Design review of a nanobody against CutA

The starting design is a 113-residue nanobody, modelled against the bacterial divalent-cation tolerance protein CutA with all three CDR loops in contact. Every structure here is a prediction, and each effect on binding is computed from those structures rather than measured.

Target sequence: MAKGHGEILILTTIAHTETATDFIKGLVEKRLAACVTRLPGAHSLYHWESNELTDDPELVLLIKSHHSRLAEIEKYFEDEHPYTVPELLVFDIDHIGDAYRGWLMKEIGL

Starting nanobody: DVQLVESGGGLVQPGGSLRLSCAASESIELVGKVAWYRQGPGEQRELVAVILSWGSTDYADSVKGRFTISRDNAKNMVYLLMSNLRPEDTAVYYCNRRWSGPWGQGTQVTVSS

Predicted structure:
Amino acid sequence: MAKGHGEILILTTIAHTETATDFIKGLVEKRLAACVTRLPGAHSLYHWESNELTDDPELVLLIKSHHSRLAEIEKYFEDEHPYTVPELLVFDIDHIGDAYRGWLMKEIGL
Amino acid sequence: DVQLVESGGGLVQPGGSLRLSCAASESIELVGKVAWYRQGPGEQRELVAVILSWGSTDYADSVKGRFTISRDNAKNMVYLLMSNLRPEDTAVYYCNRRWSGPWGQGTQVTVSS
């Protein structure tokens, strides 16, 4: 695994509204992410407010970036993610294709 | 983080309208998302509406079609226009950028015949 160059995949969820479009656009425009893939058709089941079981339709967002942008991405979530308690899960990329890595690093200015 | 100041609350009859205002407590440009929350008697604070820096919006199901969140960048203000108000809209309303705070004192909206 000595690819250890800090490429990351971030998972979050977001309501399928105009806020998702703006949130995604900002990530790419600010060069915080090279790419954001949106996956429709998801439903999240959870307890909200301890009162009831909630079943919400959502987009799953896959954000491709690098650890060097993570602090800025965390601030971006605080500033722009429409949820009160946004999901921000960071996964290290163990292996990445050479051409895709080159493109990813270029797009985030690294 | 910056504390926001809410205003514009009051007593209104069912079916009435009210516009709430949200401003920074300092001479700081109000950038990024802003959300309105409300807390009714004996209830937890809940999200009502959110507006992003680019202008897109989202609303709680209970207020869709009746409430409109907007921003005026020239005045550095965010507004919540509440129409067709009902007794269940009675709450203290807060605007904020982040759940963790800081929270203002809020503005009371009371809908009563």

Numbering is sequential along each chain, with no antibody scheme applied. In CDR1, Lys33 lies against target Asp79, Glu80 and His81 and hydrogen bonds to the backbone of Asp79, His81 and Tyr83. In CDR2, Val50 and Leu52 cover target Pro82, Ser53 hydrogen bonds to target Glu80, and Trp54, Ser56 and Asp58 line the target stretch from Thr17 to Gly26. Arg97 and Arg98 of CDR3 face an acidic helix end, while Trp99 and framework Tyr37 meet target Thr84. This design is the first reference, and each round edits the best design so far.

Round 1 changes Gly32 to Arg in CDR1, which is predicted to weaken binding. The glycine only grazes target Asp79 and Glu80. Those acids might seem to invite a positive charge, but the variant has no reliable pose, so the position may need glycine's small size or backbone freedom.

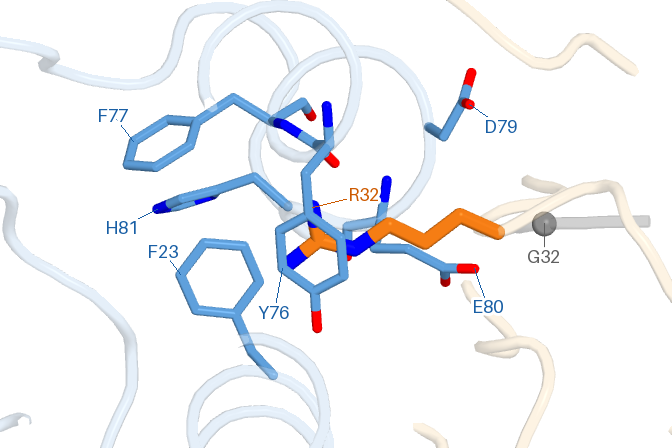
Gly32 to Arg, overlaid on the reference pose, with the old residue in gray, the new in orange and target residues including Asp79 and Glu80 in blue. Each close-up shows one of several predicted models, with close polar atoms joined by dashes; the text counts only contacts that most of the models share.

In round 2, Asp58 to Ser in CDR2 is predicted to destabilize the complex. Aspartate rests against target Thr17. The shorter serine may fail to reach it, though the variant's placement is too uncertain to tell.

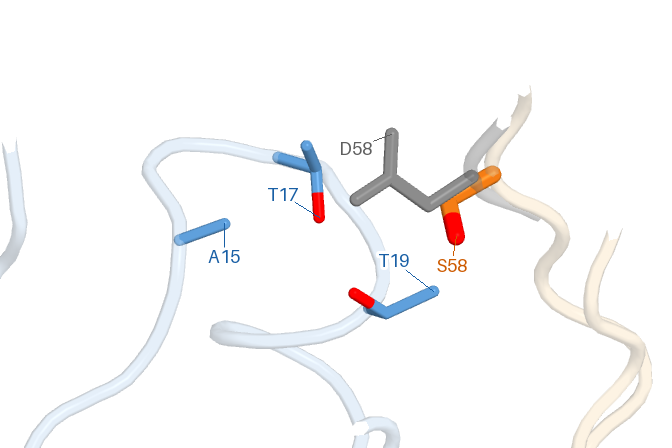
Asp58 to Ser beside target Ala15, Thr17 and Thr19.

Round 3 pairs Trp54 to Ser in CDR2 with Arg98 to Gly in CDR3, and predicted binding weakens. In the reference, the tryptophan spreads over target Asp22, Gly26, Tyr76 and Glu80, and the arginine forms salt bridges with target Glu78 and Asp79. No dependable pose emerges, and the loss cannot be assigned to either edit.

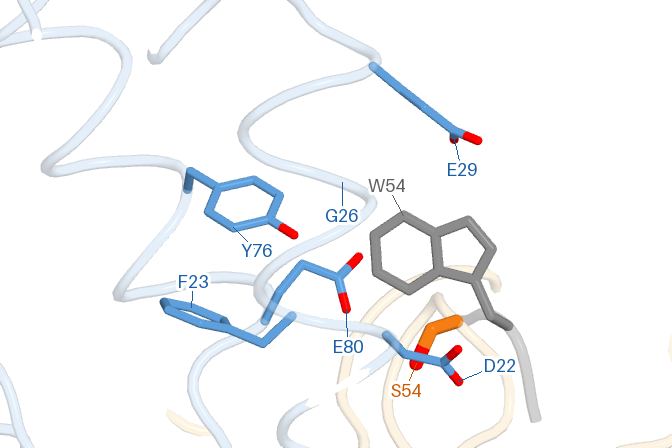
Trp54 to Ser, overlaid on the reference pose near target Asp22, Gly26, Tyr76 and Glu80.

Round 4 makes two CDR2 edits, Leu52 to Phe and Ser56 to Gly, which together are predicted to destabilize the complex. Leu52 fits against target Thr19 and Pro82, while Ser56 hydrogen bonds to target Asp22 and the Glu18 backbone. The ring could crowd its site or the hydroxyl could be missed, but the variant gives no firm pose to check.

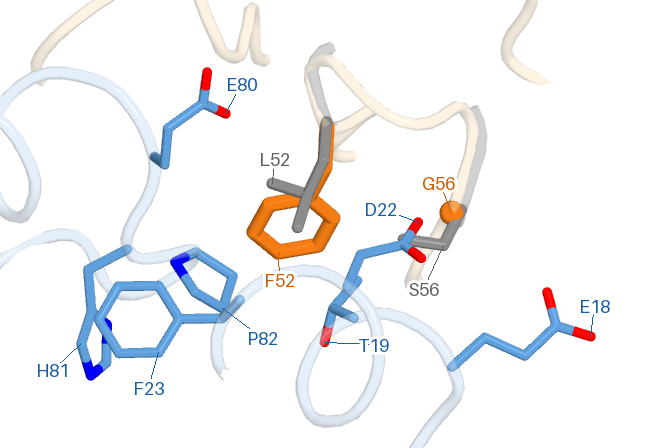
Leu52 to Phe and Ser56 to Gly, overlaid on the reference pose near target Glu18, Thr19, Asp22 and Pro82.

Ser56 to Lys, alone in round 5, is predicted to weaken binding. Serine sits against target Glu18, Thr19 and Asp22, and the lysine variant cannot be placed with confidence. A short hydrogen-bonding group seems to suit this helix face better than a long cation, despite the nearby acids.

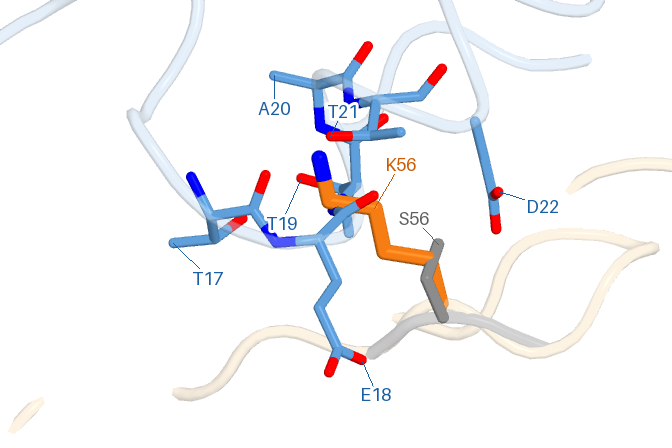
Ser56 to Lys, overlaid on the reference pose near target Glu18, Thr19 and Asp22.

Round 6 takes Ser53 to Asp in CDR2, and the prediction is a less stable complex. Serine holds target Glu80 through both its backbone and its hydroxyl. The new contacts are unresolved, but replacing a hydrogen bond donor with a carboxylate beside another carboxylate is a likely cause.

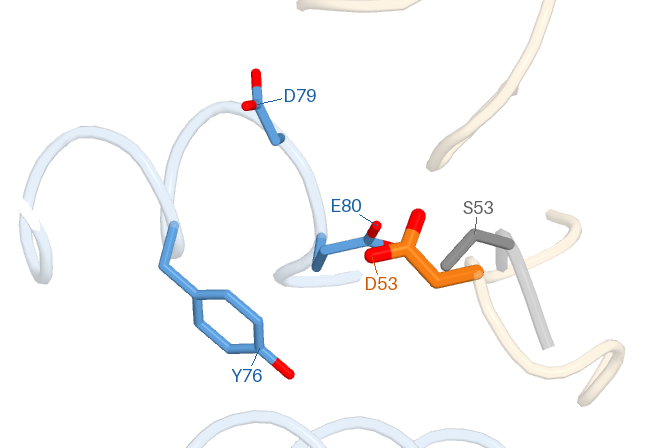
Ser53 to Asp, overlaid on the reference pose near target Tyr76, Asp79 and Glu80.

Round 7 combines Ser53 to Thr with Asp58 to Asn, a CDR2 pair predicted to weaken binding. The original residues meet target Glu80 and Thr17, respectively. Threonine adds a methyl branch and asparagine removes a charge, yet even these modest changes leave no trustworthy pose. Either could be responsible, and the starting design remains the reference.

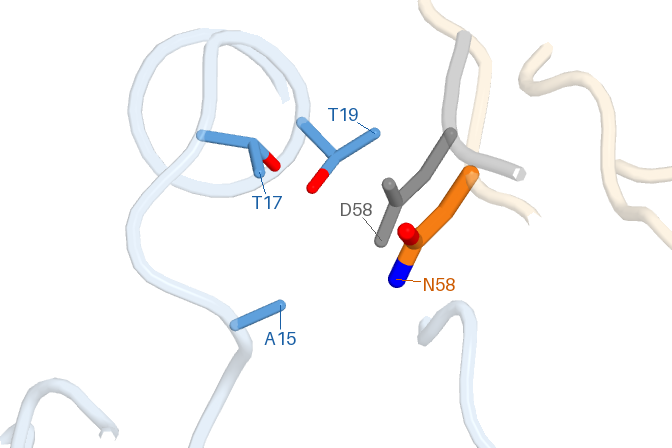
Asp58 to Asn beside target Ala15, Thr17 and Thr19.

In round 8, Trp99 to Val in CDR3 is predicted to strengthen binding. Both side chains lie against target Thr84, so a compact aliphatic group appears sufficient there, though the unchanged contact does not explain the gain. Val99 is carried into the reference.

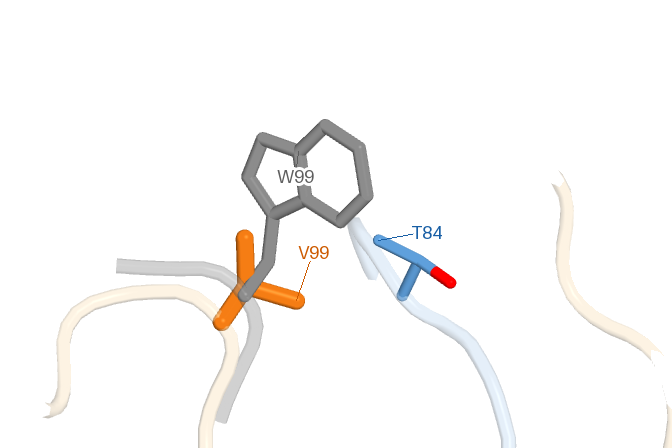
Trp99 to Val beside target Thr84.

Round 9 joins Lys33 to Arg in CDR1 with Leu52 to Phe in CDR2, and is predicted to destabilize the complex severely. The lysine follows target Asp79 to His81 and bonds to that backbone, while the leucine covers neighbouring Pro82. The variant finds no convincing pose, perhaps because this patch cannot take bulkier groups. Phe52 also appears in round 4, but is isolated in neither case.

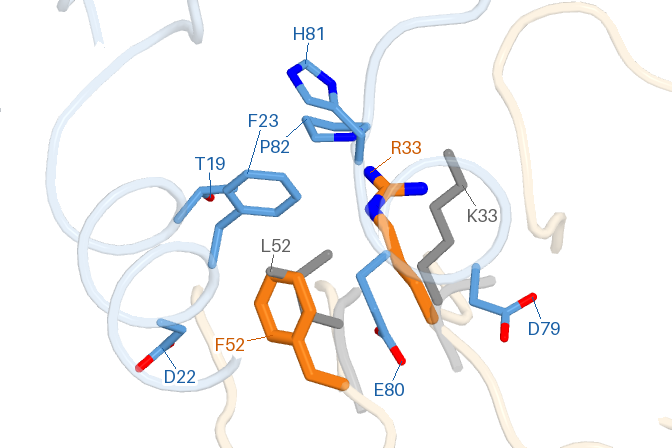
Lys33 to Arg and Leu52 to Phe near target Thr19, Asp79, Glu80, His81 and Pro82.

Round 10 brings Trp54 to Pro together with Arg98 to Gly, and predicted binding is much weaker. The edits remove the ring lying between the target's helices and the charge paired with target Glu78 and Asp79. With no reliable pose the cause stays open, since proline and glycine can also alter loop shape.

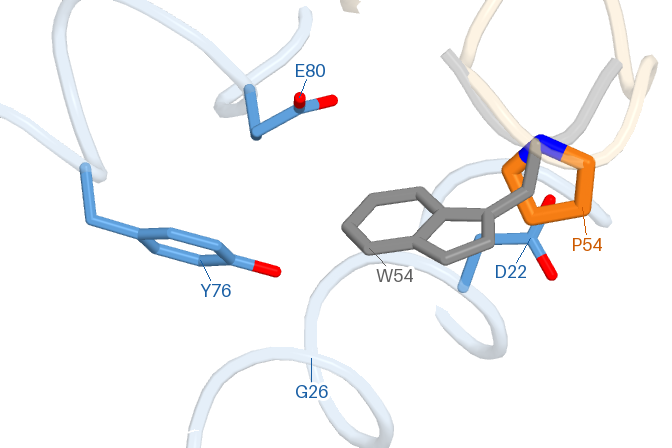
Trp54 to Pro near target Asp22, Gly26, Tyr76 and Glu80.

Thr57 to Ala, the CDR2 edit of round 11, is predicted to stabilize the complex. Threonine only brushes target Thr17 and Thr19, and alanine only brushes Thr19. The larger change is next door, where binder Asp58 gains hydrogen bonds to both threonines and settles against Thr19, while binder Ser56 loses its packing against target Asp22. The smaller residue probably lets the loop seat Asp58 better. Ala57 joins Val99 in the reference.

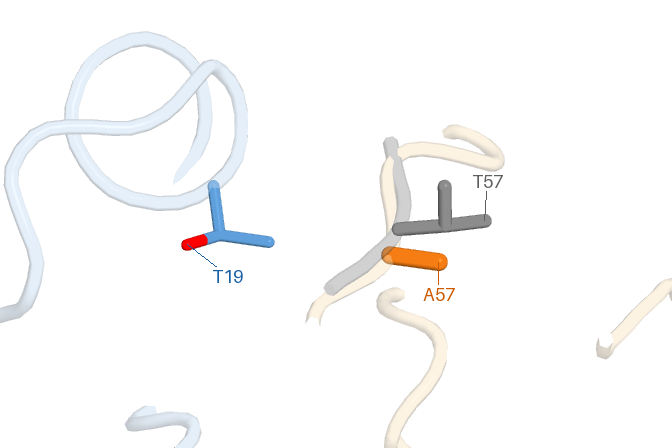
Thr57 to Ala beside target Thr19.

Round 12 changes Arg97 to Lys in CDR3 and leaves predicted binding about the same. The salt bridge to target Asp79 gives way to a glancing contact with Glu78, suggesting that this bridge contributes little. The reference keeps Arg97.

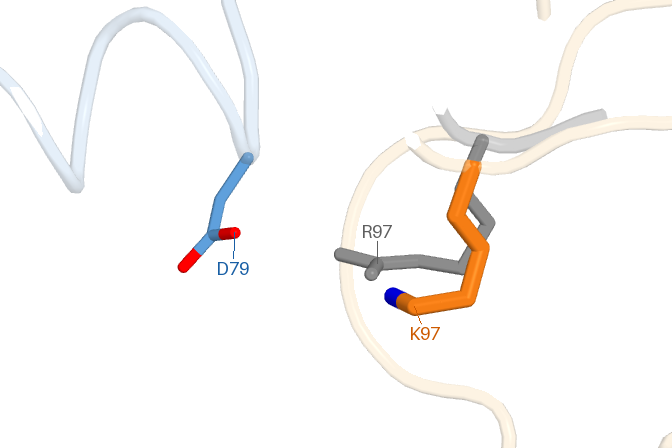
Arg97 to Lys beside target Asp79.

In round 13, Trp54 to Leu makes little difference to predicted stability. Leucine keeps target Asp22 and picks up Lys25, but gives up Gly26, Tyr76 and Glu80. Binder Ser56 meanwhile gains a hydrogen bond to the target Glu18 backbone and another from its own backbone to Asp22, which may compensate. The large ring appears dispensable, although the edit is not kept.

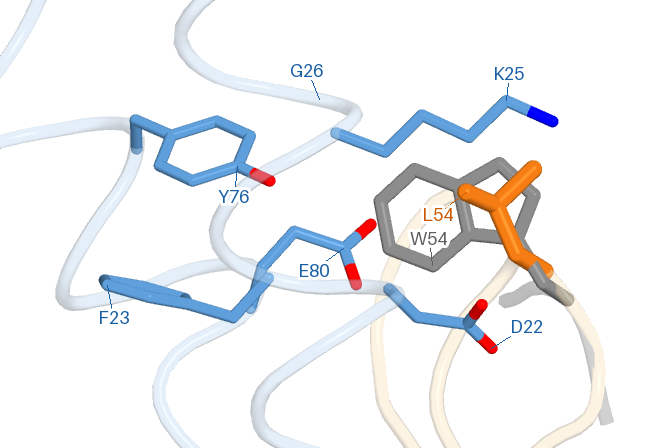
Trp54 to Leu near target Asp22, Lys25, Gly26, Tyr76 and Glu80.

Round 14 couples Trp54 to Ala with Gly101 to Ser in CDR3, and the pair is predicted to strengthen binding. Alanine retains only the contact with target Asp22, and binder position 101 has no persistent target contact before or after. The contacts do not explain the gain, and neither edit can take the credit alone. Both enter the reference.

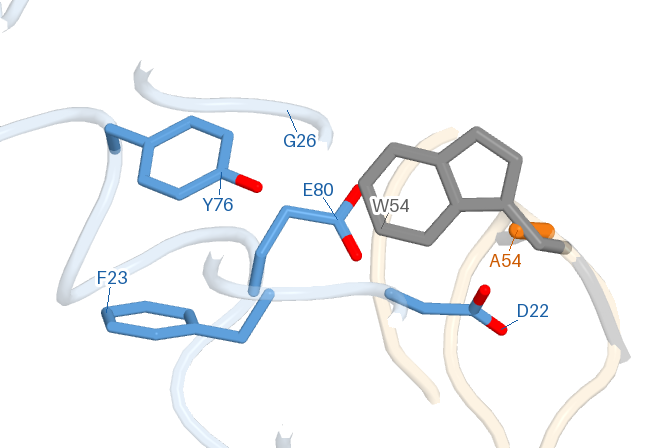
Trp54 to Ala near target Asp22, Gly26, Tyr76 and Glu80.

With Arg98 to Asn in round 15, predicted binding is essentially unchanged, so Arg98 stays. Asparagine merely skims target Glu78, losing the salt bridges to Glu78 and Asp79 but also ending a close approach to the like charge of target Lys75. These effects may offset each other. Since Trp54 and Arg98 each prove replaceable, rounds 3 and 10 may reflect the particular substitutes, including their shared glycine, or the loss of both side chains at once.

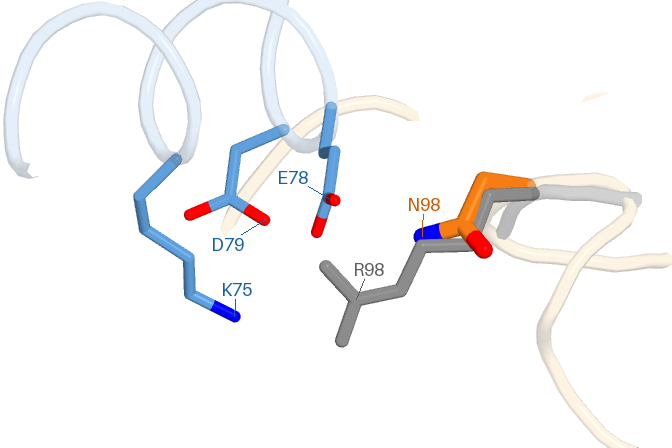
Arg98 to Asn near target Lys75, Glu78 and Asp79.

Round 16 applies Gly32 to Arg to the current reference, where it is predicted to weaken binding sharply. As in round 1, glycine's light contact with target Asp79 and Glu80 gives way to an uncertain pose. The intervening edits apparently do nothing to accommodate arginine in this part of CDR1.

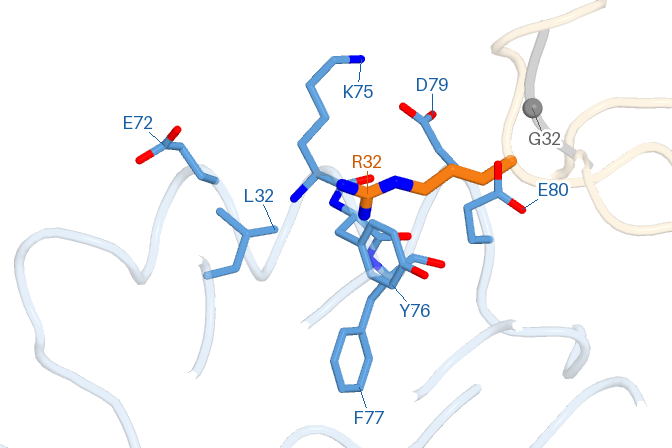
Gly32 to Arg, overlaid on the reference pose near target Lys75, Tyr76, Asp79 and Glu80.

The best design is the one from round 14, carrying Trp54 to Ala, Thr57 to Ala, Trp99 to Val and Gly101 to Ser. It is predicted to bind far more strongly than the start, with moderate confidence in the modelled interface.

Final nanobody: DVQLVESGGGLVQPGGSLRLSCAASESIELVGKVAWYRQGPGEQRELVAVILSAGSADYADSVKGRFTISRDNAKNMVYLLMSNLRPEDTAVYYCNRRVSSPWGQGTQVTVSS

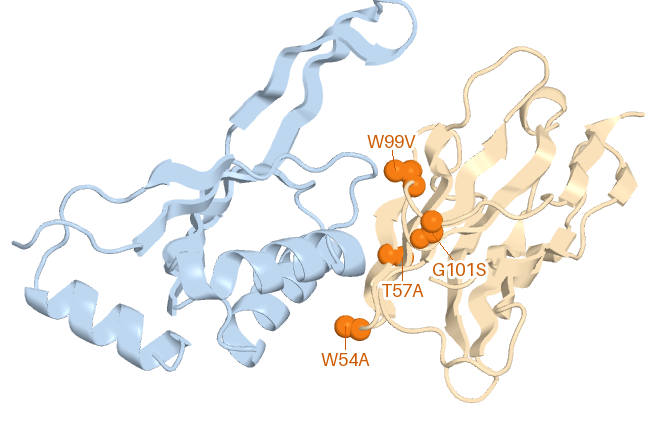
The whole final complex, with the target in pale blue, the binder in pale orange and side chains that differ from the start as orange spheres.

The predictions favor a binder that follows the target from Asp79 to Thr84 while holding the Thr17 to Asp22 stretch with short polar groups. Lys33 bonds to the target backbone, aliphatic Val50 and Leu52 cover target Pro82, and Tyr37 and a compact Val99 meet target Thr84, although of these only position 99 is tested alone. On the polar side, the models prefer serine at binder 53 for target Glu80, serine at 56 for target Asp22, and aspartate at 58 for target Thr17 and Thr19, with a small alanine at 57 beside it.

Binder position 54 needs no aromatic ring, and alanine there is favored in company with Ser101. The salt bridges from binder 97 and 98 appear individually expendable. The predictions argue against arginine at 32, lysine at 56 and aspartate at 53, and, on the weaker evidence of paired edits, against phenylalanine at 52 and glycine at 98. Although this surface is acidic, they favor close fit and hydrogen bonding over added positive charge.